A surface crowded with glutamates, glutamines and lysines poses a hard chemical problem: water already satisfies these groups, so a binder must replace the hydrogen bonds it displaces while finding some nonpolar area to cover. The site here belongs to a Mucoromycota 2-oxoglutarate dehydrogenase E1 component/KDG C-terminal domain-containing protein, and the binder is an antibody Fv.

Target sequence: MGPGTSFQPVLGDSTIEDTSQVEKVVFVSGKFYYDLVKEREQRGMKDRMALVRIEELSPFPKNELKKEIEKYQQASEFVWCQEEPQNAGAYAFMSPRLNQLIPEGKVSFLVK

Starting design: VH: QVQLQESGPGLVKPSETLSLTCTVSGFSISKNVWHWVRQAPGKGLEWLGVIRSGGRTNYNTPFTSRLTISVDTSKNQFSLKLSSVTAADTAVYYCARSESYYFAHWGQGTLVTVSS VL: EIVLTQSPDFQSVTPKEKVTITCRASQSIAWLLHWYQQKPDQSPKLLIKHADELVSGIPSRFSGSGSGTDFTLTINSLEAEDAATYYCQQYVDKTATFGQGTKLEIK

Predicted starting complex, target first:
């Protein structure tokens, strides 16, 4: 990779101006992100919900995710959101790993 | 480079209001996160509350009815008022600045004694 | 409320020895645990942030470890100036809390 271009396995939410106001942080991968952006706007959650994109699940981007969680420590909830049912998609991979990174009682999973 | 200095009366009578000010230099008060922490003689550290940019506050549960934290941007100061004090409120009071939810900068502390 | 419990409350220690202080959280706080040193009549001083990240300017004989509920502060080869009270702290919810403190004295 040359200067000025690098792969970022986790993309933070650049629309958030004050991270201390964020109540919910949603981790999502793939094009489902764009559906969640629209849902956030429809619900009026612009400054209270952060959408964090995970571009590469493996290898697990532990340090990049820790940096995002550090920004939002006051959030009441951290959510892994996927379109697939719980027995499909990345749930089985993400669940134990996110539970290690998020304080007890703050992690949840939104599946279909 | 950042300096915090507590000031206020060292003696307060029971049932009155304890009032302290923290003067900040080196940083703008409005762009940072400021806390009050106290320590009773011979005891551990007790977090009292926080004030954030925009004036939003959060107080430790036992103090929600008695504590007010406020900011004066023109003086680059933030303040603590604790009403209805008793001897149990005798402590060294610290102001502090947090970074990523840990306390990176502390004032030197001021002892407040609650006594008749 | 998240309670932090330190052990021991007090320890008399010999210079050059390795000292271990523990902090246990009442529920998982992931890696979001910080350590402070406080000498008599002084303000607390941040030593370790985020469980194991040594703060710039702190001697390398200090280290931290742990995650979840169990955390450890280690002083490798204790020096006389390390006699102090040590506190752990968390702030993963609306309120910050400190451990009750561990006082180290030199024999």
């Amino acid at each position: 990779m040359g200067p000025g271009t690098s792969f970022q396995p986790v993309l933070g939410d650049s629309t958030i101006e004050d991270t201390s106001q964020v109540e919910k942080v949603v981790f999502v991968s793939g094009k489902f992100y764009y559906d969640l952006v629209k849902e956030r706007e429809q619900r009026g959650m612009k400054d209270r919900m952060a959408l964090v994109r995970i571009e590469e699940l493996s290898p697990f981007p532990k340090n990049e995710l820790k940096k995002e969680i550090e920004k939002y420590q006051q959030a009441s909830e951290f959510v892994w959101c996927q379109e697939e049912p719980q027995n499909a998609g990345a749930y089985a991979f993400m669940s134990p790993r996110l539970n290690q990174l998020i304080p007890e009682g703050k992690v949840s999973f939104l599946v279909k | 480079q950042v300096q915090l200095q507590e000031s206020g009366p060292g003696l307060v009578k029971p049932s009155e209001t304890l009032s302290l000010t923290c003067t900040v230099s080196g940083f703008s008060i409005s762009k940072n996160v400021w806390h009050w922490v106290r320590q009773a003689p011979g005891k551990g550290l007790e977090w009292l509350g926080v004030i954030r940019s925009g004036g939003r506050t959060n107080y430790n549960t036992p103090f929600t009815s008695r504590l007010t934290i406020s900011v004066d941007t023109s003086k680059n100061q933030f303040s603590l008022k604790l009403s209805s004090v008793t001897a149990a409120d005798t402590a060294v009071y610290y102001c502090a600045r947090s970074e990523s939810y840990y306390f990176a900068h502390w004032g030197q502390g001021t002892l407040v004694t609650v006594s008749s | 409320e998240i309670v932090l419990t330190q052990s021991p409350d007090f320890q008399s220690v010999t210079p050059k020895e390795k000292v271990t202080i523990t902090c246990r959280a009442s529920q998982s706080i992931a890696w979001l645990l910080h350590w402070y040193q406080q000498k008599p009549d002084q303000s607390p001083k941040l030593l370790i942030k985020h469980a194991d990240e040594l703060v710039s300017g702190i001697p390398s004989r200090f280290s931290g470890s742990g995650s979840g509920t169990d955390f450890t502060l280690t002083i490798n080869s204790l020096e006389a100036e390390d006699a102090a009270t040590y506190y752990c702290q968390q702030y993963v919810d609306k309120t910050a809390t400190f451990g009750q403190g561990t006082k180290l004295e030199i024999k």

HC and LC mark the antibody's heavy and light chains, each numbered sequentially, and residues without a chain label belong to the target. Nothing here is measured: every structure is predicted, and every effect on binding is a model's judgment of that interface. Each mutant is compared with the baseline, the best design so far.

The first mutation is HC S100N, in CDR-H3, where the serine has a backbone hydrogen bond to Q73. Honestly, the mutant looks like a wash in the prediction, and the baseline stays. The asparagine instead rests against helical E70 and hydrogen-bonds to it, as LC H50 now does too. One polar arrangement seems to replace another of similar worth.

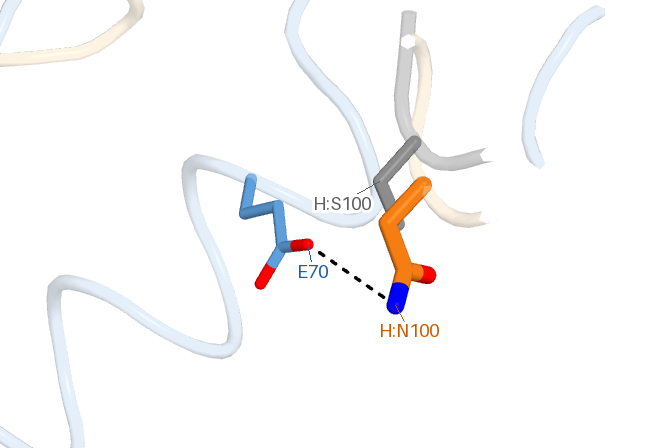
HC S100N beside target E70, with the old side chain gray, the new one orange and target residues blue. Dashes in these pictures mark polar contacts in a single prediction; the text follows the consensus of the predictions, so the two can differ.

LC S28F and LC A30L come together in CDR-L1. The serine holds E104 through backbone hydrogen bonds, and the alanine lies against I102 and P103. Predicted affinity following these mutations turns out about unchanged, so neither is kept. The phenylalanine touches E104 without those bonds, and the leucine keeps only P103. Added nonpolar surface and a new bond from HC Y101 to T19 may offset the losses.

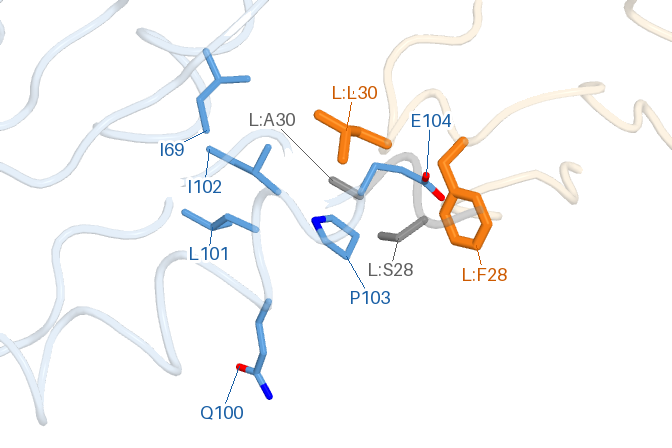
LC S28F and LC A30L with target I69 and the stretch from Q100 to E104.

LC W31F changes a CDR-L1 tryptophan that lies across K66, I69, E70 and L101. Per the model, it probably enhances recognition of the target, and it enters the baseline. Phenylalanine gives up L101 but still covers K66, I69 and E70, while LC D93 gains a salt bridge to K106. The smaller ring may let the light chain settle more comfortably against this helix.

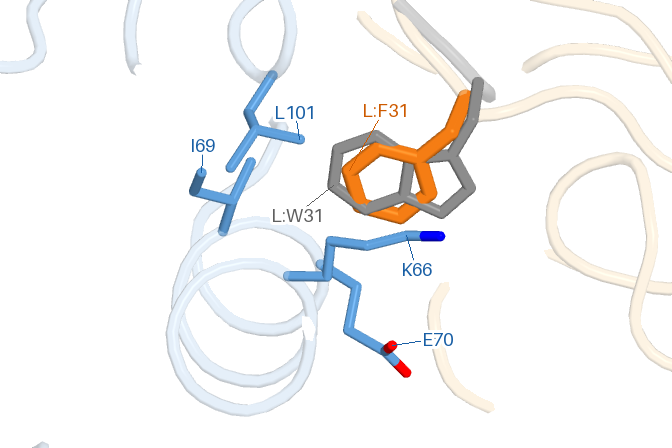
LC W31F with target K66, I69, E70 and L101.

Next door, LC L32F replaces a leucine touching E70, Q73 and P103. The modelled mutant looks like a big step backward, and leucine stays. The new ring keeps those neighbours and reaches I69, but LC F31 loses its own hold on I69. The adjacent rings probably compete for the same space.

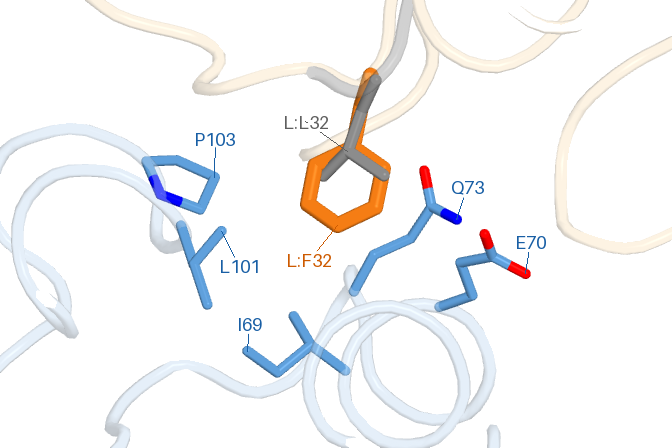
LC L32F with target I69, E70, Q73, L101 and P103.

HC Y101L is paired with LC Q27G. The CDR-H3 tyrosine leans on Q73 and Q74, and the CDR-L1 glutamine on E104. Computed affinity turns out far lower, and both are dropped. The model cannot place the antibody reliably, so there are no new contacts to interpret. Losing the ring may remove an anchor and glycine may loosen its loop, but the effects cannot be separated.

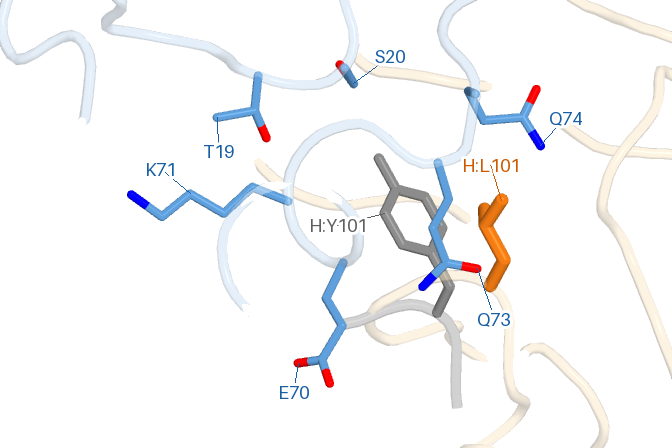
HC Y101L with target T19, S20, E70, K71, Q73 and Q74.

The next mutant combines LC I29V and LC D93N. The isoleucine only grazes P103, while the CDR-L3 aspartate has a salt bridge to K106 and a backbone hydrogen bond to Q74. Per the model, the pair probably improves recognition, and both join the baseline. Valine still grazes P103, asparagine hardly reaches K106, and some packing on Q21 and Q74 disappears elsewhere. The contacts do not explain this gain.

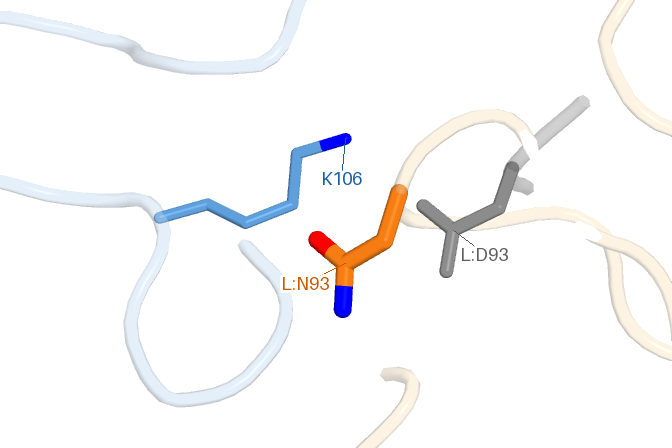
LC D93N beside target K106.

LC S28K and LC F31E put charges in place of the serine bonded to E104 and the ring covering K66, I69 and E70. Honestly, this looks like a large predicted setback, and the baseline holds. Lysine preserves the backbone bonds to E104. Glutamate forms a salt bridge with K66 but abandons I69 and E70, making it the likelier cause: an exposed ion pair probably cannot repay the lost packing, especially near acidic E70.

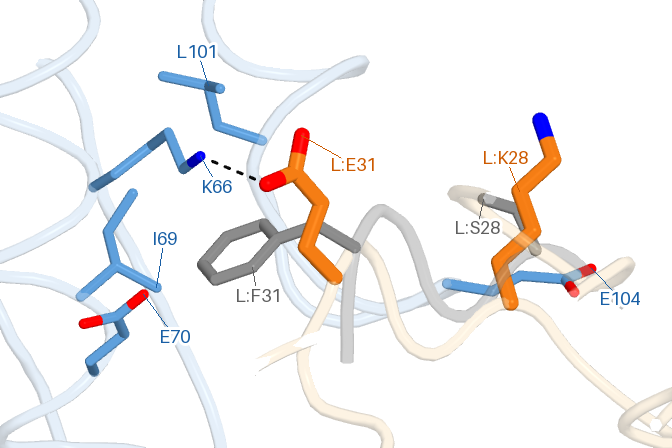
LC S28K and LC F31E with target K66, I69, E70, L101 and E104.

HC Y101G removes a tyrosine that, in the current baseline, lies along E70, Y72 and Q73 and hydrogen-bonds to Q73 and the Y72 backbone. Predicted affinity following the mutation turns out lower, so tyrosine stays. Glycine only brushes Q73, although HC S100 picks up a backbone bond there. The tyrosine probably supplies both contact surface and support for the loop's shape.

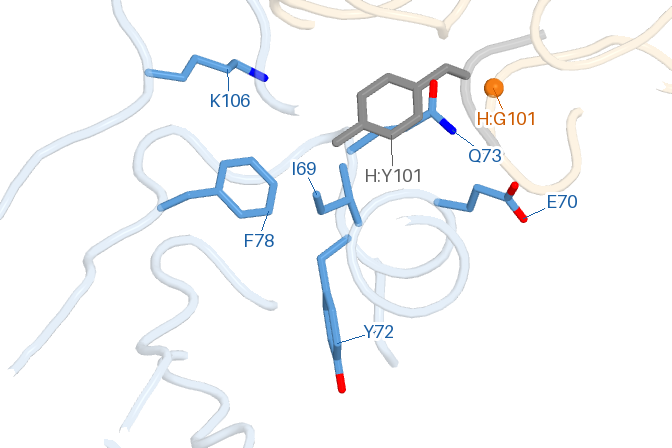
HC Y101G with target residues including I69, E70, Y72 and Q73.

HC R52S, in CDR-H2, comes with LC K94R, in CDR-L3. Both old residues form salt bridges with E23, and HC R52 also touches S20 and Q74. Per the model, the pair probably enhances recognition, and the mutant becomes the baseline. The serine hydrogen-bonds to Q74, the new arginine rests against Q74, and HC Y101 gains a bond to the I69 backbone. A closer fit around Q74 may outweigh the former salt bridges, though neither mutation can be credited alone.

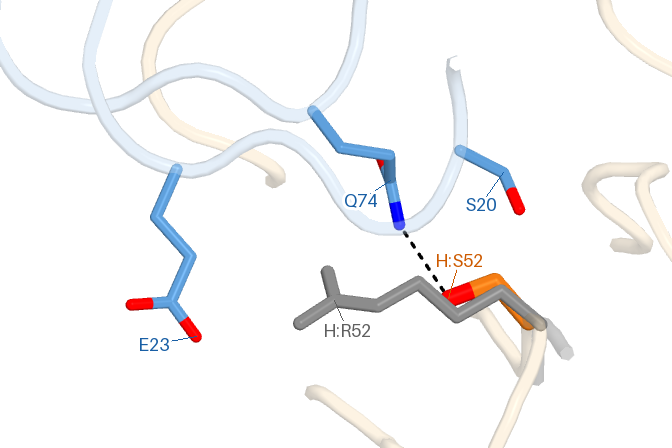
HC R52S with target S20, E23 and Q74.

LC V29I and LC Y91V follow. The valine skims P103, while the CDR-L3 tyrosine sits against Q73 and hydrogen-bonds to Q74. The computed result looks like a major step backward, and neither is kept. Isoleucine skims P103 just as valine does, but LC V91 finds no lasting partner, and heavy-chain bonds to Q73 and Q74 vanish too. This suggests that the tyrosine helps organize both chains around that loop.

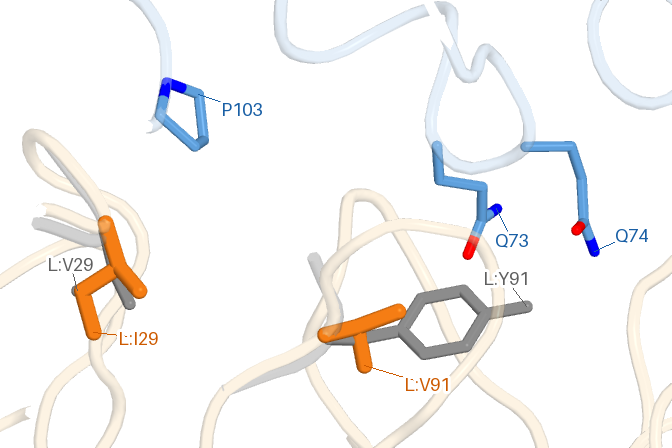
LC V29I and LC Y91V with target Q73, Q74 and P103.

HC R56Y and LC F31R alter separate patches. The CDR-H2 arginine pairs with E23 while lying near the like-charged R48, and the phenylalanine covers K66, I69 and E70. Modelled affinity turns out much lower, leaving the baseline in place. The antibody docks differently, with HC Y56 making no stable contact and LC R31 just reaching E70. Loss of the salt bridge, the aromatic packing or both could be responsible.

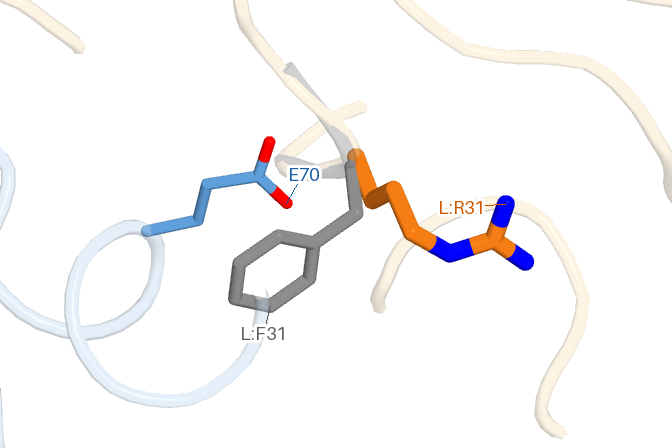
LC F31R near target E70, with the old binder laid onto the new pose.

HC S52D and LC A30K replace the serine bonded to Q74 and the alanine nestled against L101, I102 and P103. Per the model, they probably impair recognition, and both are dropped. Aspartate makes only glancing contact with S20 and Q74. Lysine bonds to the backbone of N99 and I102 and touches Q100 and L101, but LC S28 loses its backbone pairing with E104. The new bonds seem to come at the expense of better-placed ones.

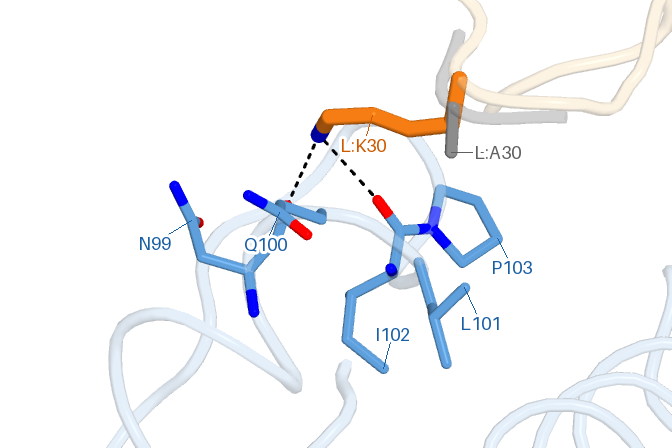
LC A30K with the target stretch from N99 to P103.

LC H50K changes a CDR-L2 histidine that touches and hydrogen-bonds to E70. Honestly, the prediction looks like a wash, and histidine stays. Lysine makes a salt bridge with E70, but HC S100 and HC Y101 lose their bonds to the backbone of E70 and I69, respectively. The gain and losses plausibly cancel.

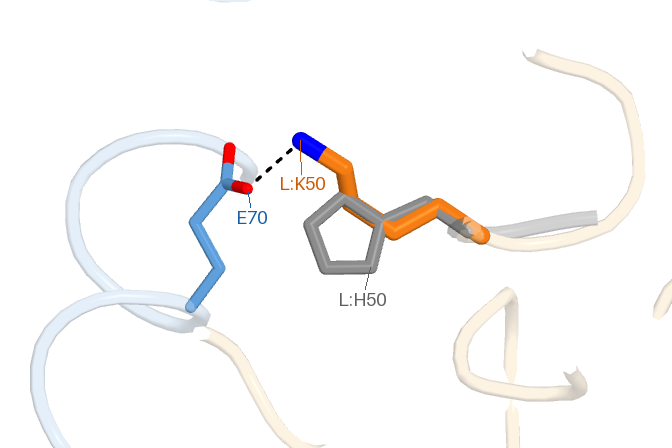
LC H50K beside target E70.

LC R94S shortens the arginine resting on Q74. Expected affinity turns out essentially unchanged, and the baseline keeps arginine. Serine hydrogen-bonds to Q74, and LC Y91 gains packing there. Apparently this position needs neither length nor positive charge.

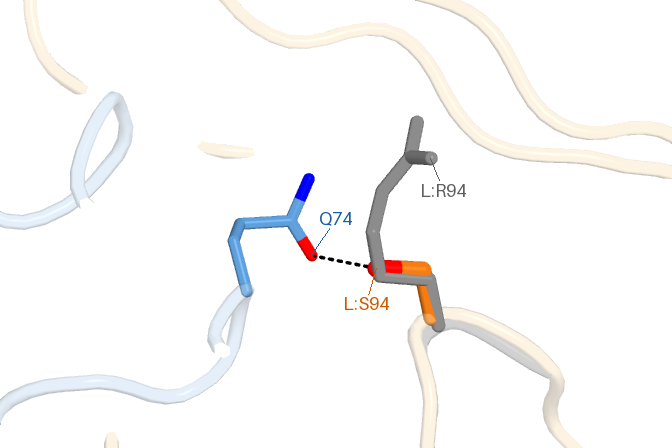
LC R94S beside target Q74.

HC K31H and LC F31I replace a CDR-H1 lysine touching D18 and the ring over K66, I69 and E70. Per the model, the pair probably weakens recognition, and it is not kept. Histidine preserves the D18 contact, whereas isoleucine retains only K66. A branched side chain probably covers the helix less well than a flat ring, and a new salt bridge from LC E53 to K66 does not appear to compensate.

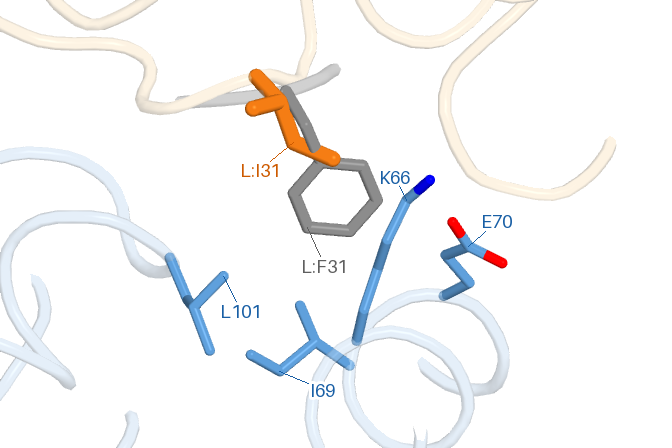
LC F31I with target K66, I69, E70 and L101.

The best design overall carries HC R52S with LC I29V, LC W31F, LC D93N and LC K94R. It is predicted to bind far better than the start, and its interface is modelled with confidence.

Final design: VH: QVQLQESGPGLVKPSETLSLTCTVSGFSISKNVWHWVRQAPGKGLEWLGVISSGGRTNYNTPFTSRLTISVDTSKNQFSLKLSSVTAADTAVYYCARSESYYFAHWGQGTLVTVSS VL: EIVLTQSPDFQSVTPKEKVTITCRASQSVAFLLHWYQQKPDQSPKLLIKHADELVSGIPSRFSGSGSGTDFTLTINSLEAEDAATYYCQQYVNRTATFGQGTKLEIK

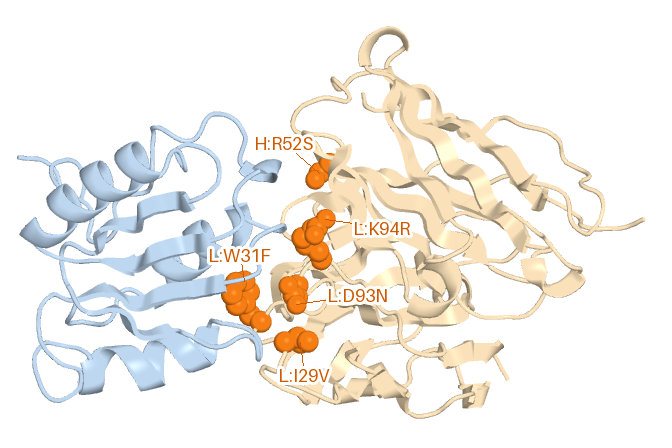
The final complex, with the target pale blue, the binder pale orange and side chains that differ from the start as orange spheres.

The predictions favor a binder that covers this polar site with aromatic rings and keeps neighbouring side chains compact. Phenylalanine at LC 31 best suits the helical face of K66, I69 and E70, with leucine beside it at LC 32. Tyrosines at HC 101 and LC 91 hold the region around Q73 and Q74. The favored design also has a small serine at HC 52 for Q74, arginine at HC 56 for E23, alanine at LC 30 against L101 to P103, and backbone pairing between LC 28 and E104. Those preferences, like the one at LC 91, rest on paired mutations and are less certain, and one mutant loses the E104 pairing at no net cost. HC 100, LC 50 and LC 94 tolerate the polar alternatives tried.

The predictions argue against a charged or branched residue at LC 31, a second ring at LC 32 and removal of either tyrosine. They also give little reason to pursue a new salt bridge if it costs existing packing or backbone hydrogen bonds.